Side-chain swaps in a minibinder against a Paenibacillus SMI1/KNR4 family protein

The target is an SMI1/KNR4 family protein from Paenibacillus, with the sequence: MNSQLKRTIDQVKALLVQDHDSVVYGQLHSGLGYTLPSDCPHMRPYYDFLGMSNGARCGVIDLWSYEELDKKQYRLTNWVSDVSDWLEVGQILYEPLVINRKSGLLYLLKEEEHIKGEENIGDWNDFLFNYVFGDKYNSIATGVDDWWLLLKRLQYV

Its site combines hydrophobic loop residues with charged side chains from nearby strands and helices. The starting design is a helical minibinder of 67 residues: SIKYKVFELAKEVKEMLFQVGNEELDEILDEKYEELAKMSDDGDEDEIEEIEEELEEIEEKVKELLK

Predicted complex (target, then binder):
Amino acid sequence: MNSQLKRTIDQVKALLVQDHDSVVYGQLHSGLGYTLPSDCPHMRPYYDFLGMSNGARCGVIDLWSYEELDKKQYRLTNWVSDVSDWLEVGQILYEPLVINRKSGLLYLLKEEEHIKGEENIGDWNDFLFNYVFGDKYNSIATGVDDWWLLLKRLQYV
Amino acid sequence: SIKYKVFELAKEVKEMLFQVGNEELDEILDEKYEELAKMSDDGDEDEIEEIEEELEEIEEKVKELLK
């Protein structure tokens, strides 16, 4: 998994540097260069990602850098009662993307008028390879965009 | 509520802005979204309407870029 992730990040970065305007639709930041320690074993895949890409923009998906995390948790207090069990790691078109620290499962928090809800995304690796770098990206984007076209060029979709 | 209406406008503008790719407008939109999101639910309606007007200005600029 880590070697597949590294190859994916390297291939995506190689295409992004060829496009001067790519910063608008794609950025994979330099990694921390180490894996963050954690008492929560289910968070390890997410922390491994930060070691390789410390934050990212992947089309409509924003992933926060480690340094941004503390200031990005301000929306969680409106959605969950036990904020210590959760971490907002990013967003999809302003809808918070959160991990449950105990399970390692990601959820997309949605509000439709008076009703708050959530969509289960899967674990971190499901999210990366199905949504960020895979076919399910099309289910969250509102049409063909430059990130989707990059995935097509790489034959990931 | 007016706050919910303005959040929906921000999402619509973000979707359009992503299609044209403008860093300056993207940063301004994110700043206004964060400002709105940090206001209480009972926030000052005049301030919320001001944010709405700013978002509409961004929307107009984005629509011009899409032409």
């Amino acid at each position: 998994m880590n070697s597949q992730l590294k190859r994916t990040i390297d291939q995506v970065k190689a295409l992004l540097v060829q496009d001067h305007d790519s910063v608008v639709y794609g950025q994979l930041h330099s990694g921390l260069g180490y894996t963050l320690p954690s008492d929560c074993p289910h968070m390890r895949p997410y922390y491994d990602f930060l070691g390789m890409s410390n934050g990212a923009r992947c089309g409509v998906i924003d992933l926060w850098s480690y340094e941004e995390l503390d200031k990005k948790q301000y929306r969680l207090t409106n959605w969950v009662s036990d904020v210590s069990d959760w971490l907002e790691v990013g967003q999809i078109l302003y809808e918070p993307l959160v991990i449950n620290r105990k399970s390692g499962l990601l959820y997309l928090l949605k509000e439709e008028e008076h009703i708050k809800g959530e969509e289960n995304i899967g674990d971190w690796n499901d999210f990366l390879f199905n949504y960020v770098f895979g076919d399910k990206y099309n289910s969250i984007a509102t049409g063909v965009d430059d990130w989707w076209l990059l995935l097509k060029r790489l034959q990931y979709v | 509520s007016i706050k919910y209406k303005v959040f929906e406008l921000a999402k619509e503008v973000k979707e359009m802005l992503f299609q044209v790719g403008n860093e300056e407008l993207d940063e301004i939109l994110d700043e206004k979204y964060e400002e709105l999101a940090k206001m209480s639910d009972d926030g000052d309606e005049d301030e919320i309407e001001e944010i709405e007007e700013e978002l509409e200005e961004i929307e107009e600029k984005v629509k011009e870029l899409l032409k």

The binder's first helix lies along target G59, V60, L93, Y94, E95 and T142, while its second faces R57, Y74 and Y94. All structures and outcomes here come from comparing computed models, and none is measured.

Round 1 applies Y4F, Y33V and I51V to the starting design, and predicted affinity rises. On the first helix, F4 gives up the tyrosine's hydrogen bond to the target E113 backbone but packs against E111 as well as E112 and E113. On the second, V33 stays against target Y94 while losing hydrogen bonds to R75 and the Y94 backbone. Position 51, on the third helix, makes no lasting target contact. Binder K11 also reaches target L93, and binder E34 gains a salt bridge to K72. No single swap can be credited, and all three are carried forward.

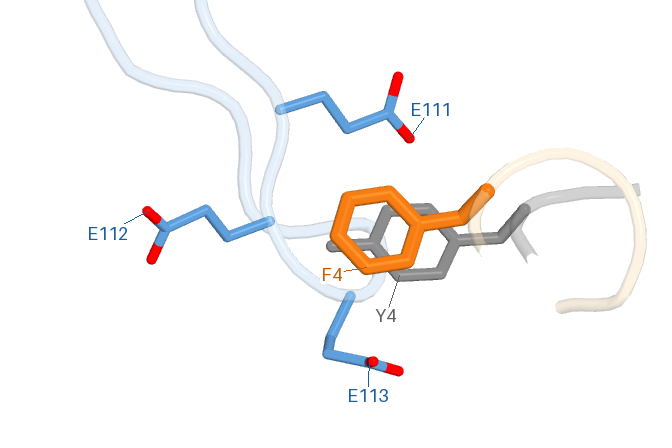
Y4F beside target E111, E112 and E113, with the old side chain gray, the new one orange and target residues blue. Only one of the repeated predictions is pictured each time, with dashes for its possible hydrogen bonds; a bond that most other predictions lack is treated as absent in the text.

Round 2 tries F4Y, K11V and L29M, giving a far poorer predicted binder than the best design so far. Binder M29 rests more fully on target Y94, but V11 cannot keep the lysine's salt bridge to E95, and the bridge to target K72 also disappears. Lost charge pairing is a plausible cause.

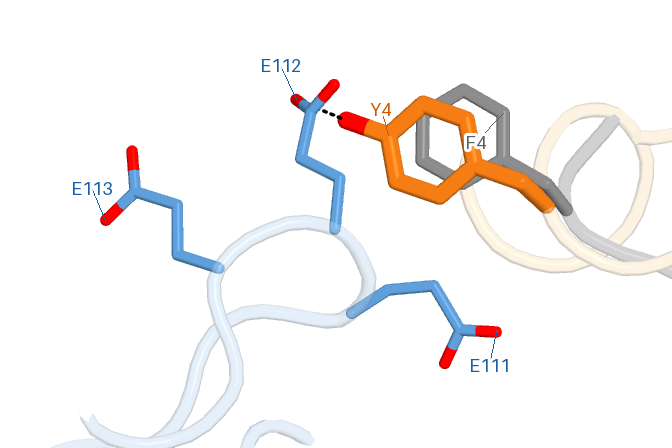
F4Y beside target E111, E112 and E113.

In round 3, A37G increases predicted affinity and is kept. The alanine, on the second helix, lay against target Y74, which glycine only grazes. The contacts do not explain the gain, and glycine usually destabilizes a helix.

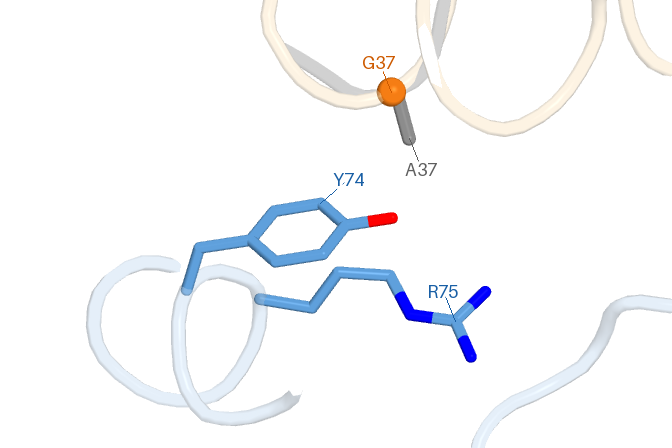
A37G near target Y74 and R75.

Round 4 combines F18V, L29V and V33I, and predicted affinity falls sharply. Binder F18 covered target G59 and V60, whereas valine touches G59 and D145. Positions 29 and 33 still meet target Y94, and binder E15 gains a hydrogen bond to the T142 backbone, but the bridge to K72 is lost. Removing the broad aromatic surface may contribute.

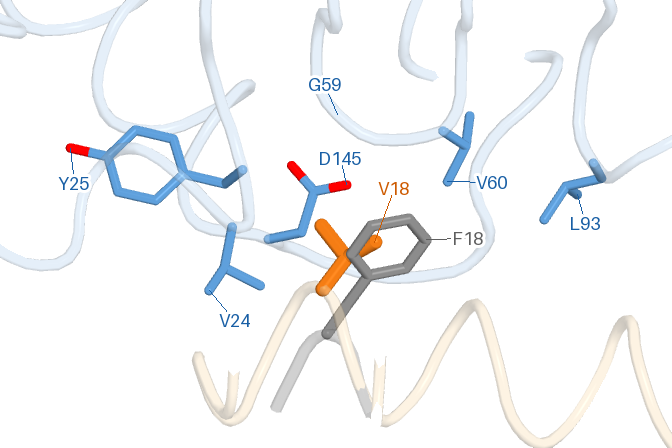
F18V among target G59, V60, L93 and D145.

With K14W alone, the round 5 design is expected to be a much weaker binder. K14, on the first helix, lay against target L93 and Y94 despite the like charge of nearby R57. With tryptophan, the binder can no longer be placed reliably, suggesting that the slender, flexible lysine fits where a bulky ring cannot.

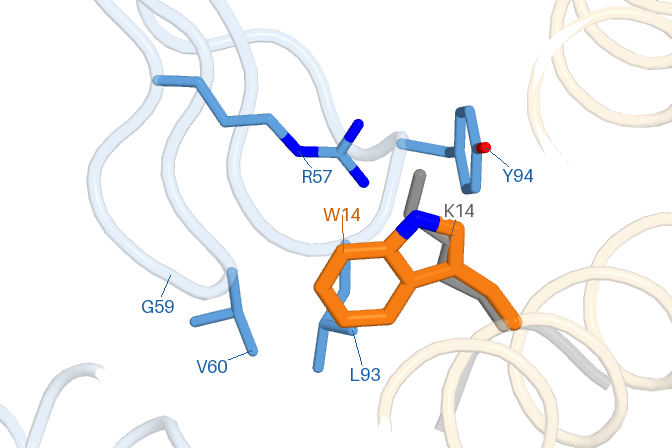
K14W among target R57, V60, L93 and Y94.

Round 6 introduces F4Y, F7W and D30E, and predicted affinity is much lower. Binder Y4 keeps the contacts of F4, while W7 holds target Y94 but loses E95. E30 retains the aspartate's salt bridge to target R57 and hydrogen bond to Y94, yet brings its charge close to D62. The bridge to K72 also breaks, so the cause remains uncertain.

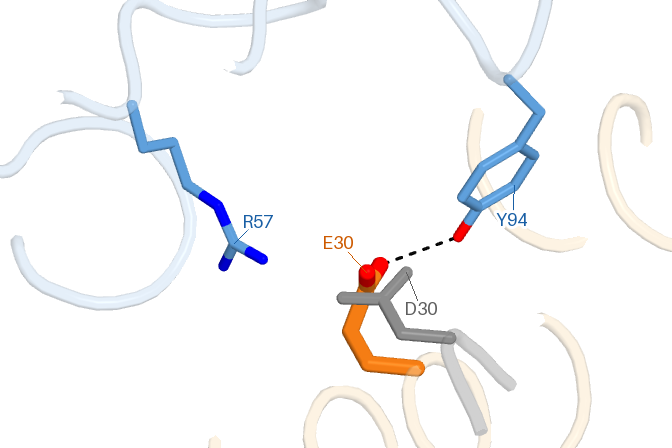
D30E beside target R57 and Y94.

Round 7 tests K14Q, F18L and E34L, and predicted affinity decreases greatly. The original residues engaged target L93 and Y94, G59 and V60, and K72, respectively. No dependable bound arrangement emerges, perhaps because packing and a salt bridge are disturbed together.

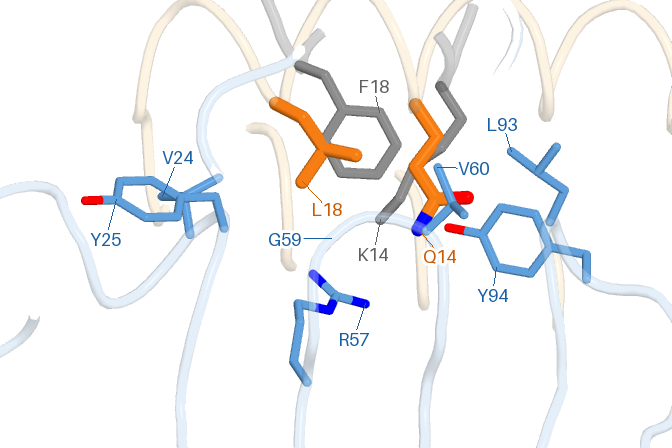
F18L and K14Q near target R57, G59, V60, L93 and Y94.

E15P, N22E and L29E make the round 8 design a far poorer predicted binder. Binder E15 had touched target L93 and hydrogen-bonded to T142, loop residue N22 had grazed V24, and L29 had rested on Y94. The variant's placement is uncertain. Proline may distort the first helix, and a glutamate probably suits the Y94 ring less well than leucine.

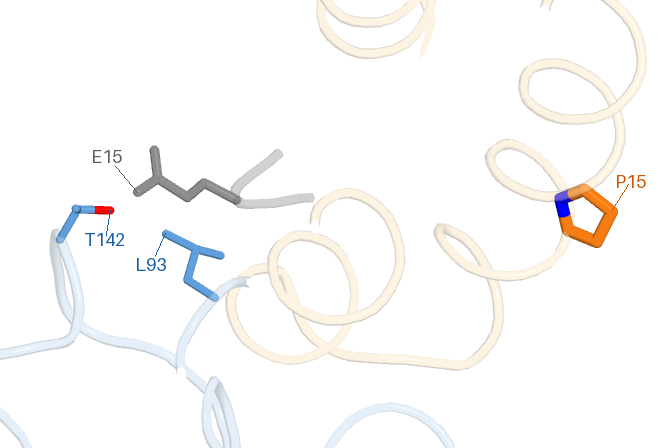
E15P laid onto the earlier design's pose, beside target L93 and T142.

Round 9 makes the swaps A10K, K14R and F18G, and predicted affinity falls steeply. There is no reliable complex from which to read new contacts. Glycine removes the ring that covered target G59 and V60, while larger cations at binder positions 10 and 14 could crowd target Y94 or repel R57.

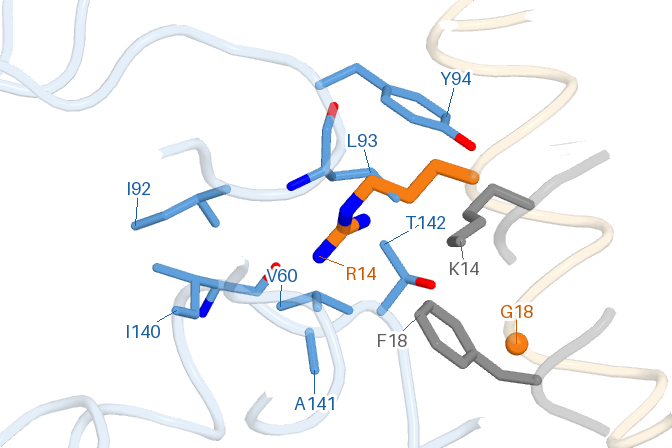
K14R and F18G laid onto the earlier design's pose, near target V60, L93, Y94 and T142.

Round 10, with K14F, D30M and E34F, is also expected to give a much weaker binder. These hydrophobic residues cannot form the salt bridges that binder D30 and E34 made to target R57 and K72, and the lysine beside Y94 is gone too. Any of these losses could explain why the model finds no settled binding position.

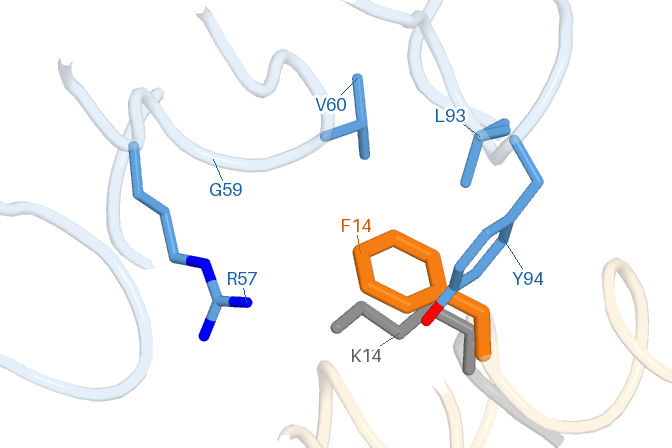
K14F among target R57, V60, L93 and Y94.

In round 11, V33F alone leaves predicted affinity far lower. Phenylalanine contacts target Y94 as valine did, and binder K11 now reaches Y94 too, but F7 loses target E95 and E15 loses its hydrogen bond to T142. The larger side chain seems to shift how the first helix sits.

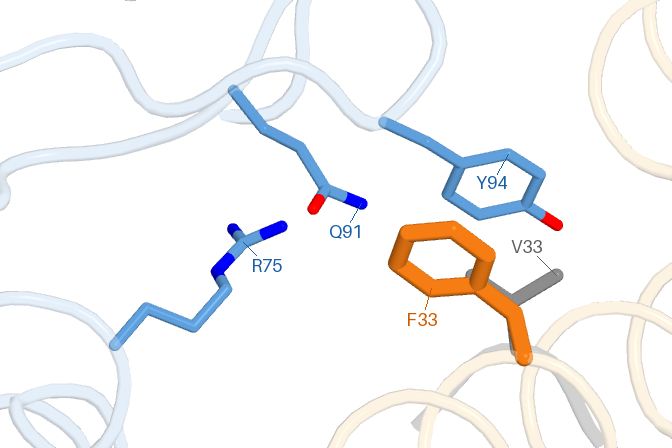
V33F beside target R75, Q91 and Y94.

Round 12 brings E8K, E12K and E15I to the first helix, and predicted affinity is higher. E8K removes a negative charge near target E95, although neither new lysine makes a lasting target contact. I15 stays against target T142 without the glutamate's hydrogen bond, and both it and K11 lose contact with L93. Reduced repulsion from an acidic surface is a possible explanation, but the swaps are not tested separately. This becomes the best design so far.

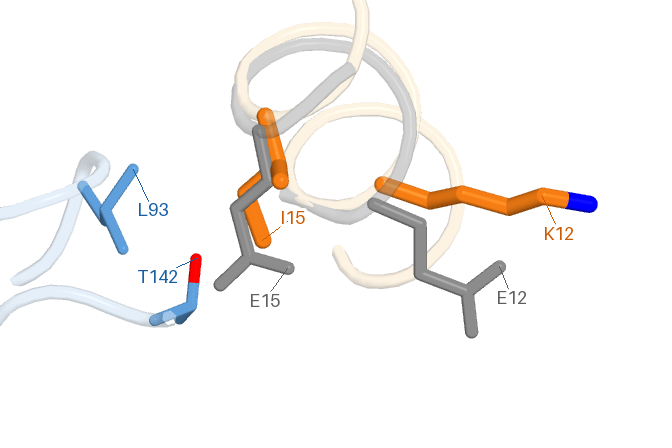
E15I and E12K with target L93 and T142.

Round 13 applies F7N, K14I and G37V, yielding a much poorer predicted binder. Binder F7 had spanned target Y94 and E95, K14 had lain on Y94, and G37 had skimmed Y74. The variant has no trustworthy placement, possibly because it removes an aromatic ring and puts branched side chains where they fit badly.

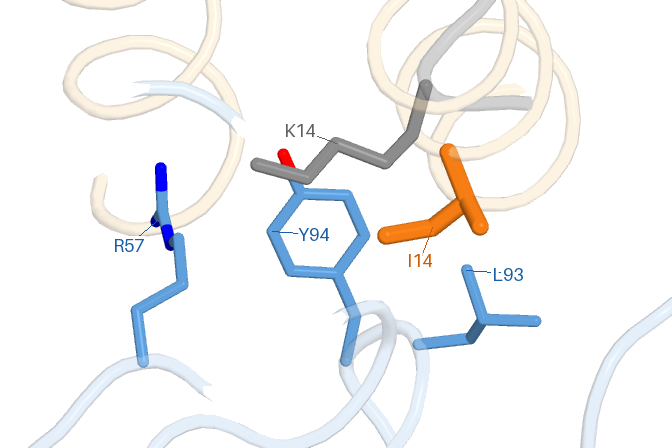
K14I laid onto the earlier design's pose, near target R57, L93 and Y94.

In round 14, N22D leaves predicted affinity essentially unchanged and is not kept. Either residue in this binder loop only brushes target V24, so the added charge appears to matter little.

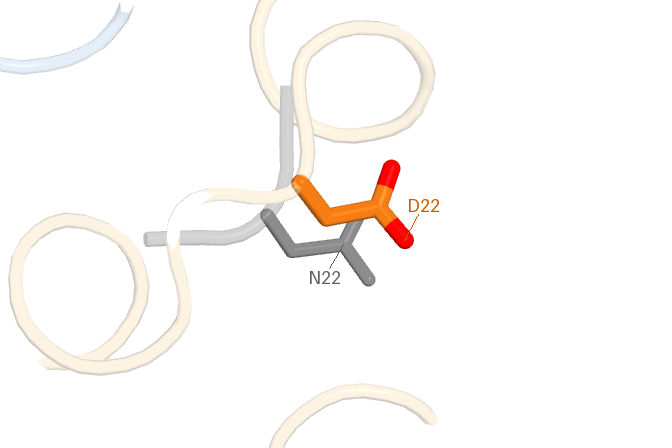
N22D, with no target residue close enough to be drawn.

Round 15 tests I15Y, and predicted affinity decreases sharply. Both side chains lie against target T142, so the contacts offer no clear reason. The ring may be too large beside this loop.

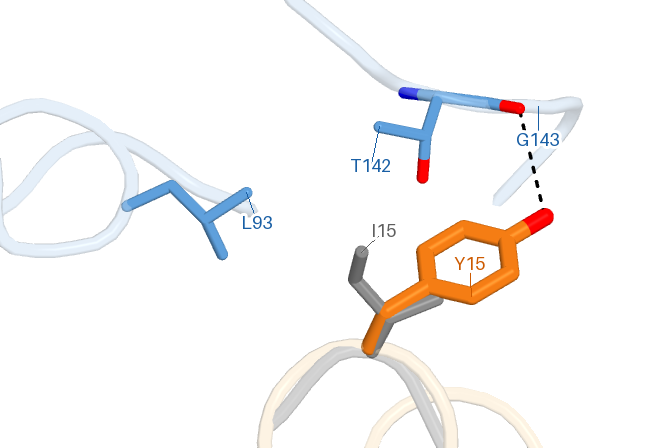
I15Y beside target L93, T142 and G143.

Round 16 combines I15K, F18L and V33Y, and predicted affinity is far lower. Binder K15 touches target L93 and hydrogen-bonds to T142 and the A141 backbone. L18 adds target Y25 to G59 and V60, and Y33 adds a hydrogen bond to the Y94 backbone. However, binder F7, E34 and K38 lose target Y94, K72 and Y74, respectively. As with V33F, a ring at position 33 may unsettle contacts elsewhere.

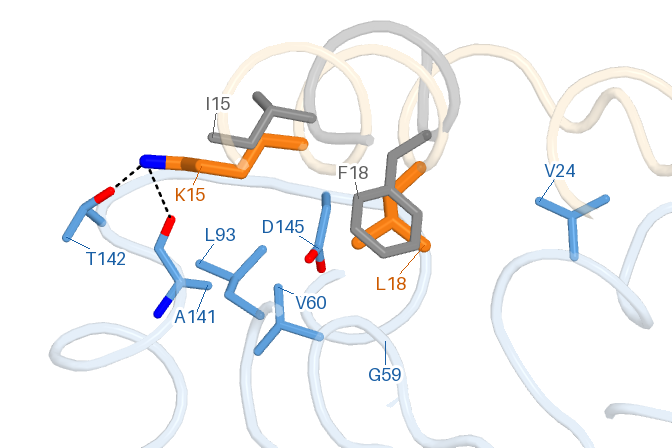
F18L and I15K near target G59, V60, L93, A141 and T142.

With E23I in round 17, predicted affinity stays about the same. Both side chains, at the start of the second helix, rest on target V23. The more hydrophobic contact brings no evident benefit, and the swap is dropped.

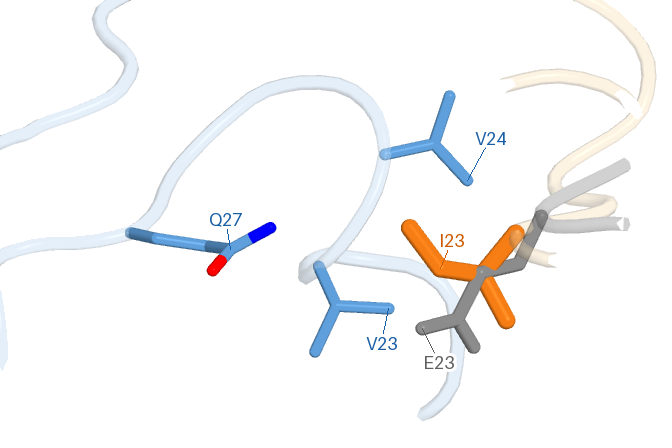
E23I beside target V23, V24 and Q27.

The best design overall comes from round 12 and is expected to be a much stronger binder than the start. It carries Y4F, E8K, E12K, E15I, Y33V, A37G and I51V: SIKFKVFKLAKKVKIMLFQVGNEELDEILDEKVEELGKMSDDGDEDEIEEVEEELEEIEEKVKELLK

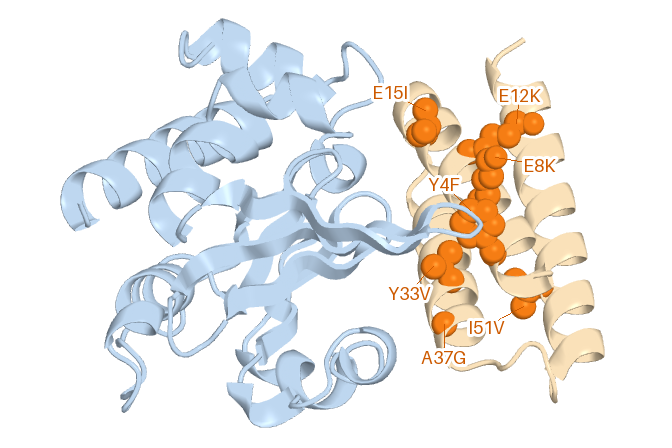
The final complex, with the target pale blue, the binder pale orange and side chains that differ from the start as orange spheres.

The predictions favor a binder that surrounds target Y94 with aromatic F7, slender K14, aliphatic L29, small V33 and a hydrogen bond from D30. Hydrophobic contacts extend along the first helix, with binder F4 against target E111 to E113, I15 against T142 and F18 over G59 and V60. Complementary charges complete the interface: binder K11 pairs with target E95, D26 and D30 with R57, and E34 with K72, while E34 and K38 also lie against Y74.

Single swaps give the clearest guidance, favoring glycine over alanine at binder position 37 and disfavoring the aromatic residues tried at 14, 15 and 33. With less certainty, combined swaps argue against any replacement of K14, shrinking F18, removing the salt bridges, or placing an acid near target E95. Extra hydrogen bonds do not reliably raise predicted affinity when packing and charge pairs are lost elsewhere.